The starting design was a nanobody set against a Mut7-C RNAse domain-containing protein from Nitratifractor, or possibly a single domain of that protein. All structures here were predicted, and every change in binding is a computational model's assessment of those interfaces, not a measurement.

Target: MDGILSEKSLMRDDRVSRAKPAFIADAHLGKLARHLRFGGWDTLYFPSIADGELLNLARIQERILLTRDRGIHLGKGVRLHRLEAEELLPALIELAETFDLADTYDPFTRCMVCNTELQPIEADAVRGKVPPLVSRHFHTFKTCPHCQRIYWPGDHYQRMLEEWKEIFTQVQNK

Starting nanobody: QVQLVESGGGLVQAGGSLRLSCAASGSISSFYMVGWYRQAPGKQRELVAAILSSGRINYADSVKGRFTLSRDNAKNTVYLQMNSLKPEDTAVYYCNVVTHGYYWGQGTQVTVSS

This is the structural model for those sequences.
Amino acid sequence: MDGILSEKSLMRDDRVSRAKPAFIADAHLGKLARHLRFGGWDTLYFPSIADGELLNLARIQERILLTRDRGIHLGKGVRLHRLEAEELLPALIELAETFDLADTYDPFTRCMVCNTELQPIEADAVRGKVPPLVSRHFHTFKTCPHCQRIYWPGDHYQRMLEEWKEIFTQVQNK
Amino acid sequence: QVQLVESGGGLVQAGGSLRLSCAASGSISSFYMVGWYRQAPGKQRELVAAILSSGRINYADSVKGRFTLSRDNAKNTVYLQMNSLKPEDTAVYYCNVVTHGYYWGQGTQVTVSS
Repeated sequence: MDGILSEKSLMRDDRVSRAKPAFIADAHLGKLARHLRFGGWDTLYFPSIADGELLNLARIQERILLTRDRGIHLGKGVRLHRLEAEELLPALIELAETFDLADTYDPFTRCMVCNTELQPIEADAVRGKVPPLVSRHFHTFKTCPHCQRIYWPGDHYQRMLEEWKEIFTQVQNK
Repeated sequence: QVQLVESGGGLVQAGGSLRLSCAASGSISSFYMVGWYRQAPGKQRELVAAILSSGRINYADSVKGRFTLSRDNAKNTVYLQMNSLKPEDTAVYYCNVVTHGYYWGQGTQVTVSS
């Protein structure tokens, strides 16, 4: 039984590895975008972008456009998901169910601020760049090569992990 | 922090050619999309041509076969070669770069006379 589950996961991952969802969030969904980035999903977000350019970017980049705006109409070739949930957590549950996010969840892989893939950084290299208590207590660090933020599995990341655990639990219980 | 400078616009007779250039202050080899939009008087801004990080190039149907988008990473420059120009191509052409930010040039006027 273990081999069957492993092979099924690998086969779907190979075929769907390029089908891991990539999103673009409209200008009002910045917090949602940050949470999706934490979970490892490539999510574009620009605070000031006009609807026409947003639609073009979604179409050309083959991204799922996330919006609550009922006035945005599908253009040719645009993948759009219109959120029904008004609050952050229910919206994340809605997305997790709609796009099977548990299948591609991969935290600690993407910068929440700039959407760049994170890179490992040696603990010695973070000394002087993080509080001394952090450098002594934690042994796994990642950095964003664009904005140089340093990430580690501290209290903030634990709260985000707990949040996503609850999201996936809610999806399973439906 | 990406600054974009367009050049190459001007007045040309129908059937003529122009080459637009967009020089970027930052690297354009690390981007999601780079390309050109245009806006004619009284019309909405429309996408003309774009190149993606994958290398795939997208053209508007109205310019396919006449316009060619290219880039020179060493010069951080994107080019739009416009051939067989028509009066309907008259517009302000804007360079657009999508990276970690979303950037526009100031635009360059292209006027095609009959």

Residues are numbered sequentially along each chain, not by an antibody scheme. The nanobody lay across a helical stretch of the target and its neighboring loops. Binder residues M33, L47, L52 and N58 gathered around the target's I60, while framework residues Y37 and W104 rested on the target's E53. In CDR3, V98 and Y102 covered the target's F46, and H100 reached a loop at C114. In CDR1, Y32 lay against the target's L44.

The first round tried T99G in CDR3, where the threonine only grazed the target's F46. Predicted binding was essentially unchanged, and the mutation was not kept. Glycine made the same marginal contact, suggesting that this side chain contributed little.

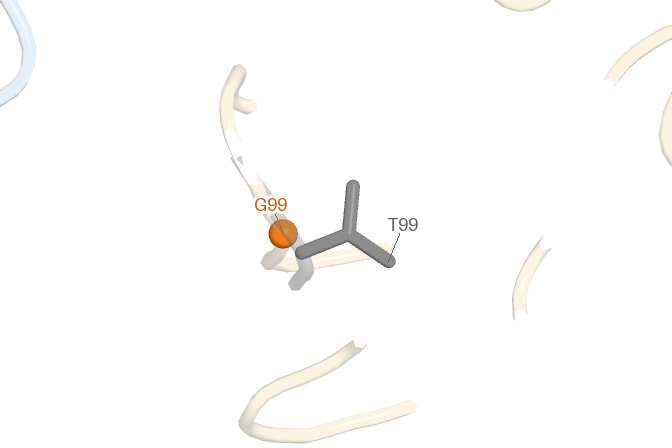
T99G, with no target residue near enough to draw; in the close-ups, old side chains are gray, new ones orange and target residues blue. Here and below, any dashes link polar atoms that lie close in one sampled model; the text follows the consensus of the predictions, so the two can differ.

Round two made M33Q in CDR1, replacing a methionine that packed against the target's L57 and I60. The variant was a better predicted binder and became the best design so far. Glutamine traded that packing for a hydrogen bond to the target's Q61. It has about the reach of methionine but ends in an amide, which probably suited a spot where hydrophobic surface meets a polar side chain.

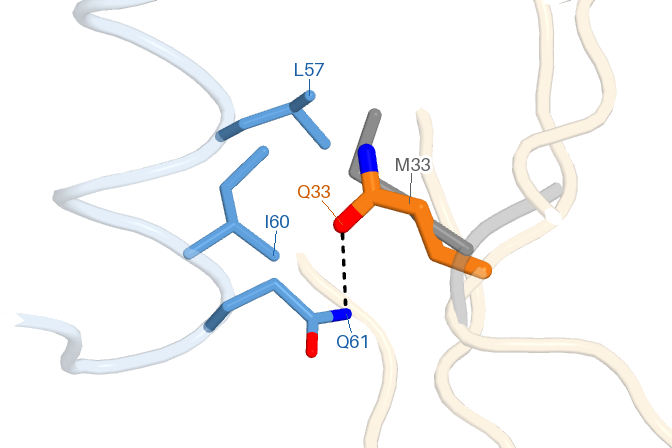
M33Q with target residues L57, I60 and Q61.

Round three combined Y32F, Q33W and H100T. On the target, Y32 had touched L44 and hydrogen-bonded to N115 and, through a backbone bond, Q61. The binder's Q33 had also bonded to Q61, while H100 had packed against the target's C114 and H146 and bonded to T116 and H146. The combination came out far behind in the prediction. The model could not place it reliably, so there were no new contacts to read, and no single mutation could be blamed.

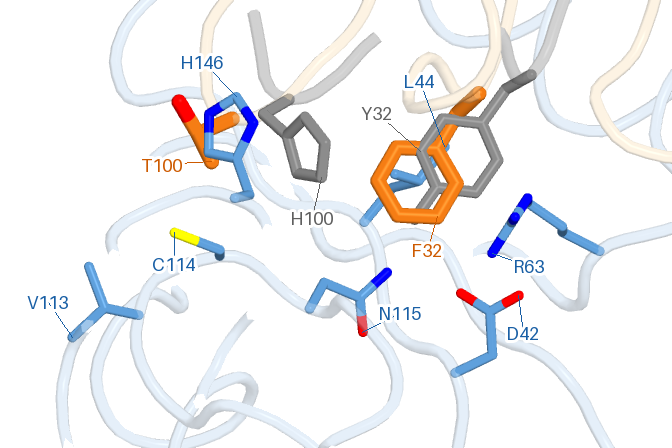
Y32F and H100T with target residues including L44, C114, N115 and H146.

Next came R56I, V98T and Y102K together. The binder's R56 had hydrogen-bonded to the backbone of the target's I60, V98 had rested on the target's F46 and L57, and Y102 had covered F46, I49, E53 and L57. These mutations were predicted to diminish binding sharply, and no dependable binding position emerged. Putting a hydroxyl and a charge against a largely hydrophobic patch may have been costly, but so may losing the arginine's bond.

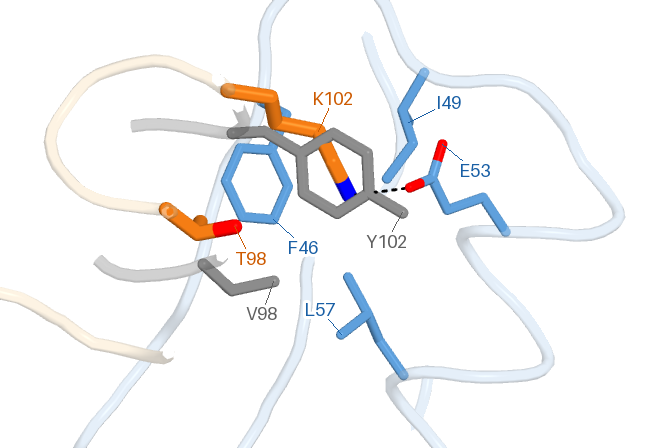
Y102K and V98T with target residues F46, I49, E53 and L57.

Round five tested H100S alone, removing the ring that engaged the target's C114, T116 and H146. It was expected to reduce affinity and was set aside. Serine still touched C114 and bonded to H146, but lost the T116 bond and the packing on H146. Elsewhere, the binder's Y32 gained a bond to the backbone of the target's N115, and the target's E53 gained a salt bridge with binder R45 while losing its packing with binder Y37. In this setting, the gains apparently did not cover the losses.

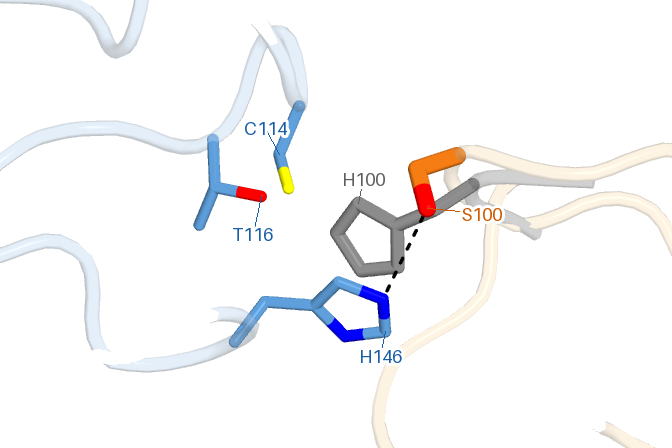
H100S with target residues C114, T116 and H146.

In round six, Y32H replaced the tyrosine that contacted the target's L44, Q61 and N115. The result was a poorer predicted binder. Histidine preserved the L44 packing and the backbone bond with Q61, but not the bond to N115. Its smaller, more polar ring may have been a less suitable neighbor for the leucine.

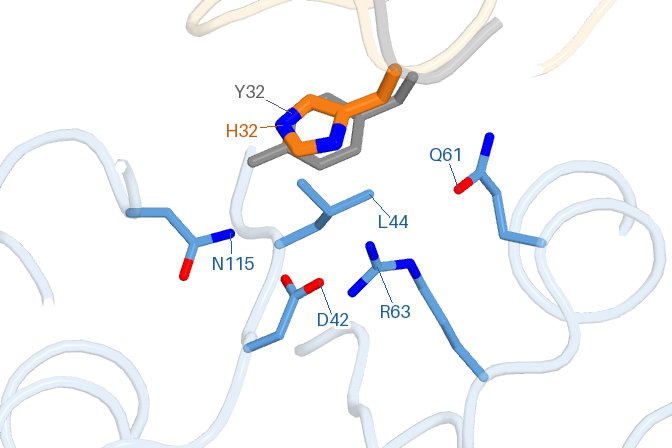
Y32H with target residues including L44, Q61 and N115.

Round seven joined L52Y, T99G and Y102S. In CDR2, L52 had leaned on the target's I60 and Q61. T99 had only brushed the target's F46, while Y102 had spanned F46, I49, E53 and L57. The prediction put this variant far behind, with its placement on the target unresolved. Since T99G had been neutral alone, the likelier causes were crowding at binder position 52, lost hydrophobic cover at 102, or both.

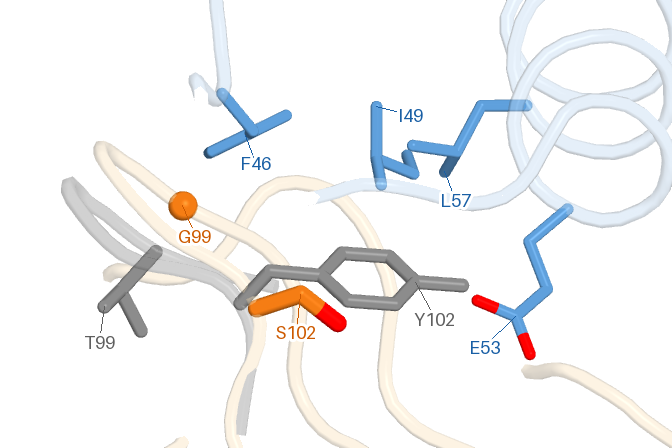
Y102S and T99G, laid onto the earlier design's pose, with target residues F46, I49, E53 and L57.

Round eight returned to the histidine beside the target's C114, T116 and H146 with H100F. This was predicted to diminish binding. Phenylalanine packed only on H146 and made no hydrogen bonds, and binder Y37 again lost its packing on the target's E53. A ring alone did not seem to be enough at a site that offered polar partners.

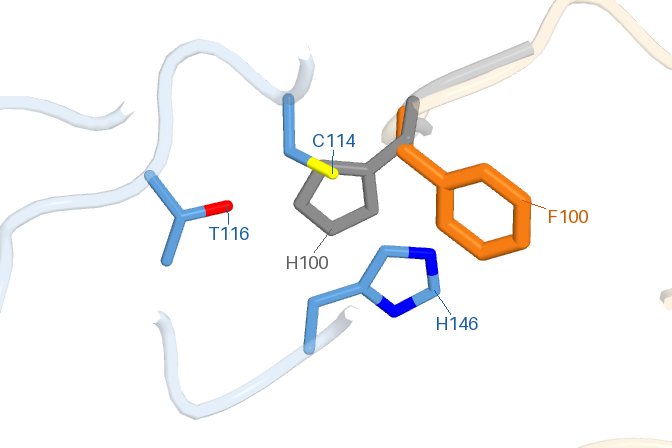
H100F with target residues C114, T116 and H146.

Round nine made I57T in the binder's CDR2, at a residue with no consistent target contact. The variant came out ahead in the prediction and became the best design so far, now carrying M33Q and I57T. Threonine made no lasting contact either, and binder L52 stopped packing on the target's Q61. The contacts did not explain the gain.

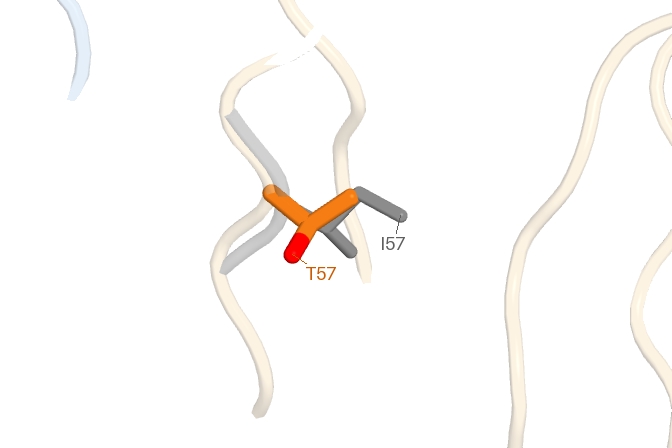
I57T, with no target residue near enough to draw.

Q33S, in round ten, shortened the binder side chain that hydrogen-bonded to the target's Q61. It was expected to reduce affinity greatly. Serine still bonded to Q61, and binder L52 regained contact with that residue. However, binder Y32 lost its backbone bond with Q61, Y37 its bond to the target's N56, and L47 its packing on the target's I60. Perhaps the short side chain could reach its partner only by shifting the surrounding interface.

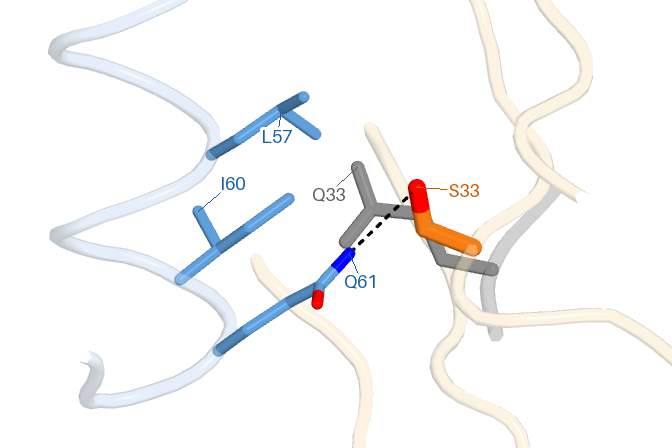
Q33S with target residues L57, I60 and Q61.

Round eleven tried Y32M at the tyrosine that met the target's L44, Q61 and N115. It came out about level in the prediction and was not adopted. Methionine kept only the packing on L44. Because it gave up more hydrogen bonding than histidine had, yet fared better, a good hydrophobic fit against L44 may have counted for more than those bonds.

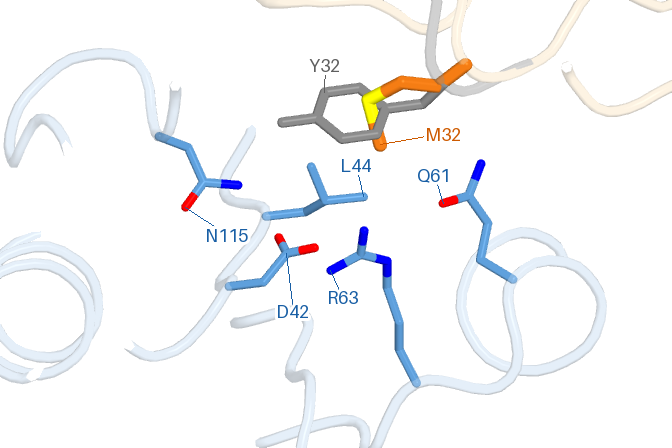
Y32M with target residues including L44, Q61 and N115.

In round twelve, Y102E replaced the ring lying over the target's F46, I49, E53 and L57. This was a much poorer predicted binder. Glutamate packed only on I49 and brought its negative charge close to that of E53. Charge repulsion and the uncovering of F46 probably outweighed the contacts gained elsewhere, between binder L52 and target Q61 and between binder H100 and the backbone of target C114.

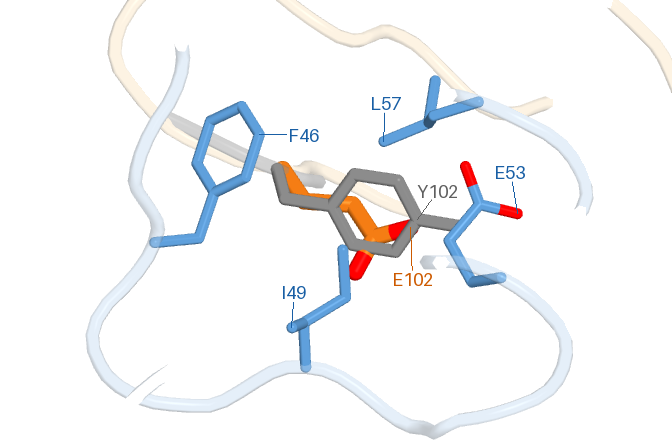
Y102E with target residues F46, I49, E53 and L57.

Round thirteen made Q33N, keeping the amide that bonded to the target's Q61 but on a side chain one carbon shorter. Predicted binding fell steeply, and the model found no trustworthy arrangement of the complex. Taken with the serine result, this suggested that the position needed length as well as a polar tip.

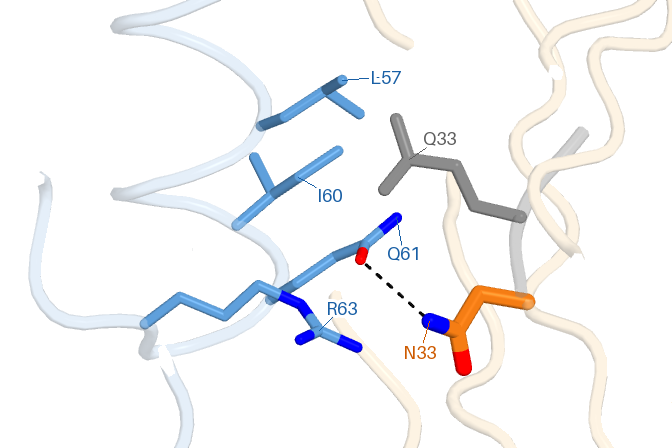
Q33N with target residues L57, I60, Q61 and R63.

Round fourteen brought together L52V, H100S and Y102L. L52 had packed on the target's I60, H100 had engaged its C114, T116 and H146, and Y102 had covered its F46, I49, E53 and L57. The trio was predicted to boost binding, and all three mutations entered the best design so far. Valine only skimmed I60 and Q61, serine touched C114 and bonded to H146, and leucine packed on F46 and I49. Binder Y32 also gained a bond to the backbone of the target's N115, as it had with H100S alone. Since that lone mutation had come out behind, either the other changes outweighed its cost or serine worked differently in their company. Leucine plausibly suited the hydrophobic patch, but its share could not be separated out.

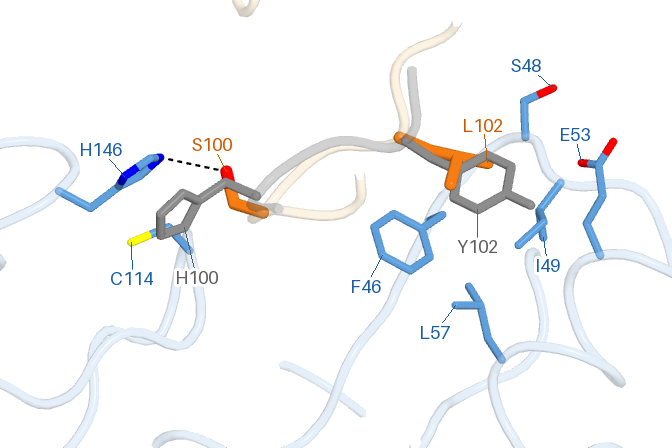
Y102L and H100S with target residues including F46, I49, C114 and H146.

Round fifteen tested Y32F on this new background, where the tyrosine packed on the target's L44, kept its backbone bond with Q61, and bonded to both the side chain and backbone of N115. The variant came out behind in the prediction. Phenylalanine retained the L44 and Q61 contacts but merely packed against N115. Binder A50 and R56 gained packing on the target's I60 and E62, respectively, while binder L47 and V98 lost theirs on N56 and L57. The missing hydroxyl may have mattered, though methionine had earlier managed without one, so the rigid ring's fit could also have been responsible.

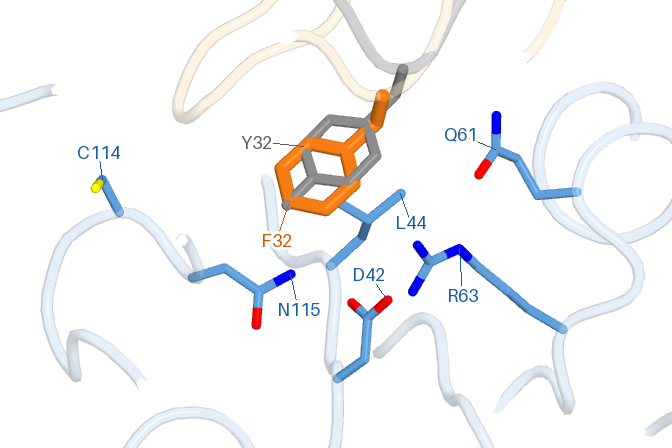
Y32F with target residues including L44, Q61 and N115.

Round sixteen made L102I, exchanging the leucine on the target's F46 and I49 for its isomer. The change was expected to reduce affinity and was not kept. Isoleucine touched the same residues, so the contacts offered no explanation. Its branching nearer the backbone may have fitted the patch or the CDR3 loop less well.

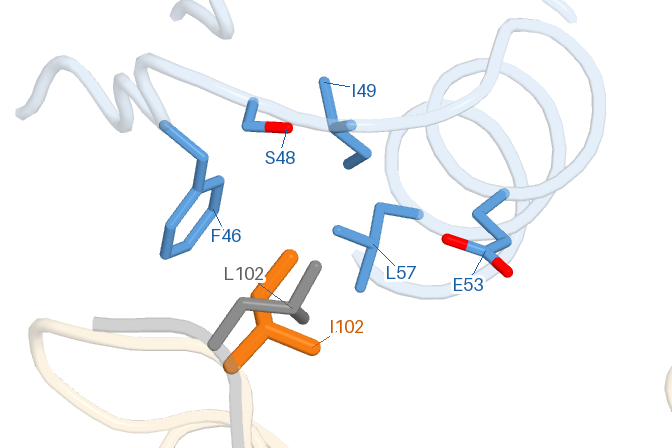
L102I with target residues including F46, I49 and L57.

The best design overall was the one from round fourteen, carrying M33Q, L52V, I57T, H100S and Y102L. It was a far better predicted binder than the start, and its interface was modelled with confidence.

Final nanobody: QVQLVESGGGLVQAGGSLRLSCAASGSISSFYQVGWYRQAPGKQRELVAAIVSSGRTNYADSVKGRFTLSRDNAKNTVYLQMNSLKPEDTAVYYCNVVTSGLYWGQGTQVTVSS

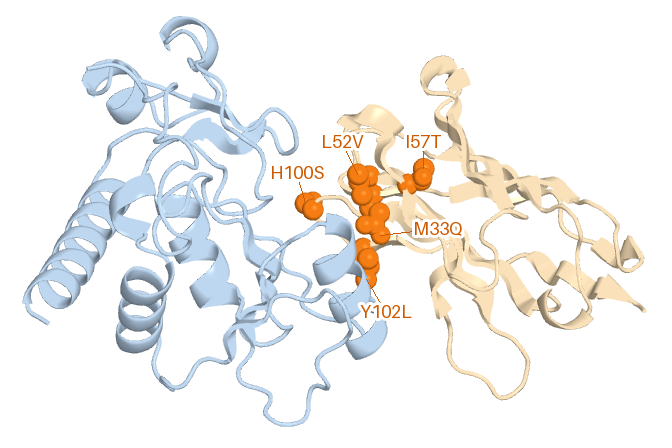
The final complex, with the target in pale blue, the binder in pale orange and the side chains that differ from the start as orange spheres.

The predictions favored hydrophobic cover for the target's F46, I49 and L57, supplied by binder V98 and L102. At 102, leucine was preferred to isoleucine, and glutamate near the target's E53 was strongly disfavored. At binder position 33 they favored glutamine, long enough to lie against the target's I60 while bonding to Q61; the shorter serine and asparagine were choices to avoid. Position 32 did best with tyrosine or, in the one background tested, methionine against the target's L44, and less well with histidine or phenylalanine. Position 100 appeared to need a hydrogen-bonding side chain for the target's H146, with serine favored only alongside L52V and Y102L. Threonine was preferred to isoleucine at binder position 57, for reasons that remained unclear.

The rest of the predicted interface rested on binder Y37, L47 and W104 against the target's E53, N56 and I60, with binder N58 bonding to R59 and binder R56 forming a salt bridge with E62. None of these was mutated alone. Overall, the predictions favored keeping the target's hydrophobic residues covered and meeting the polar groups around them with side chains of matching reach.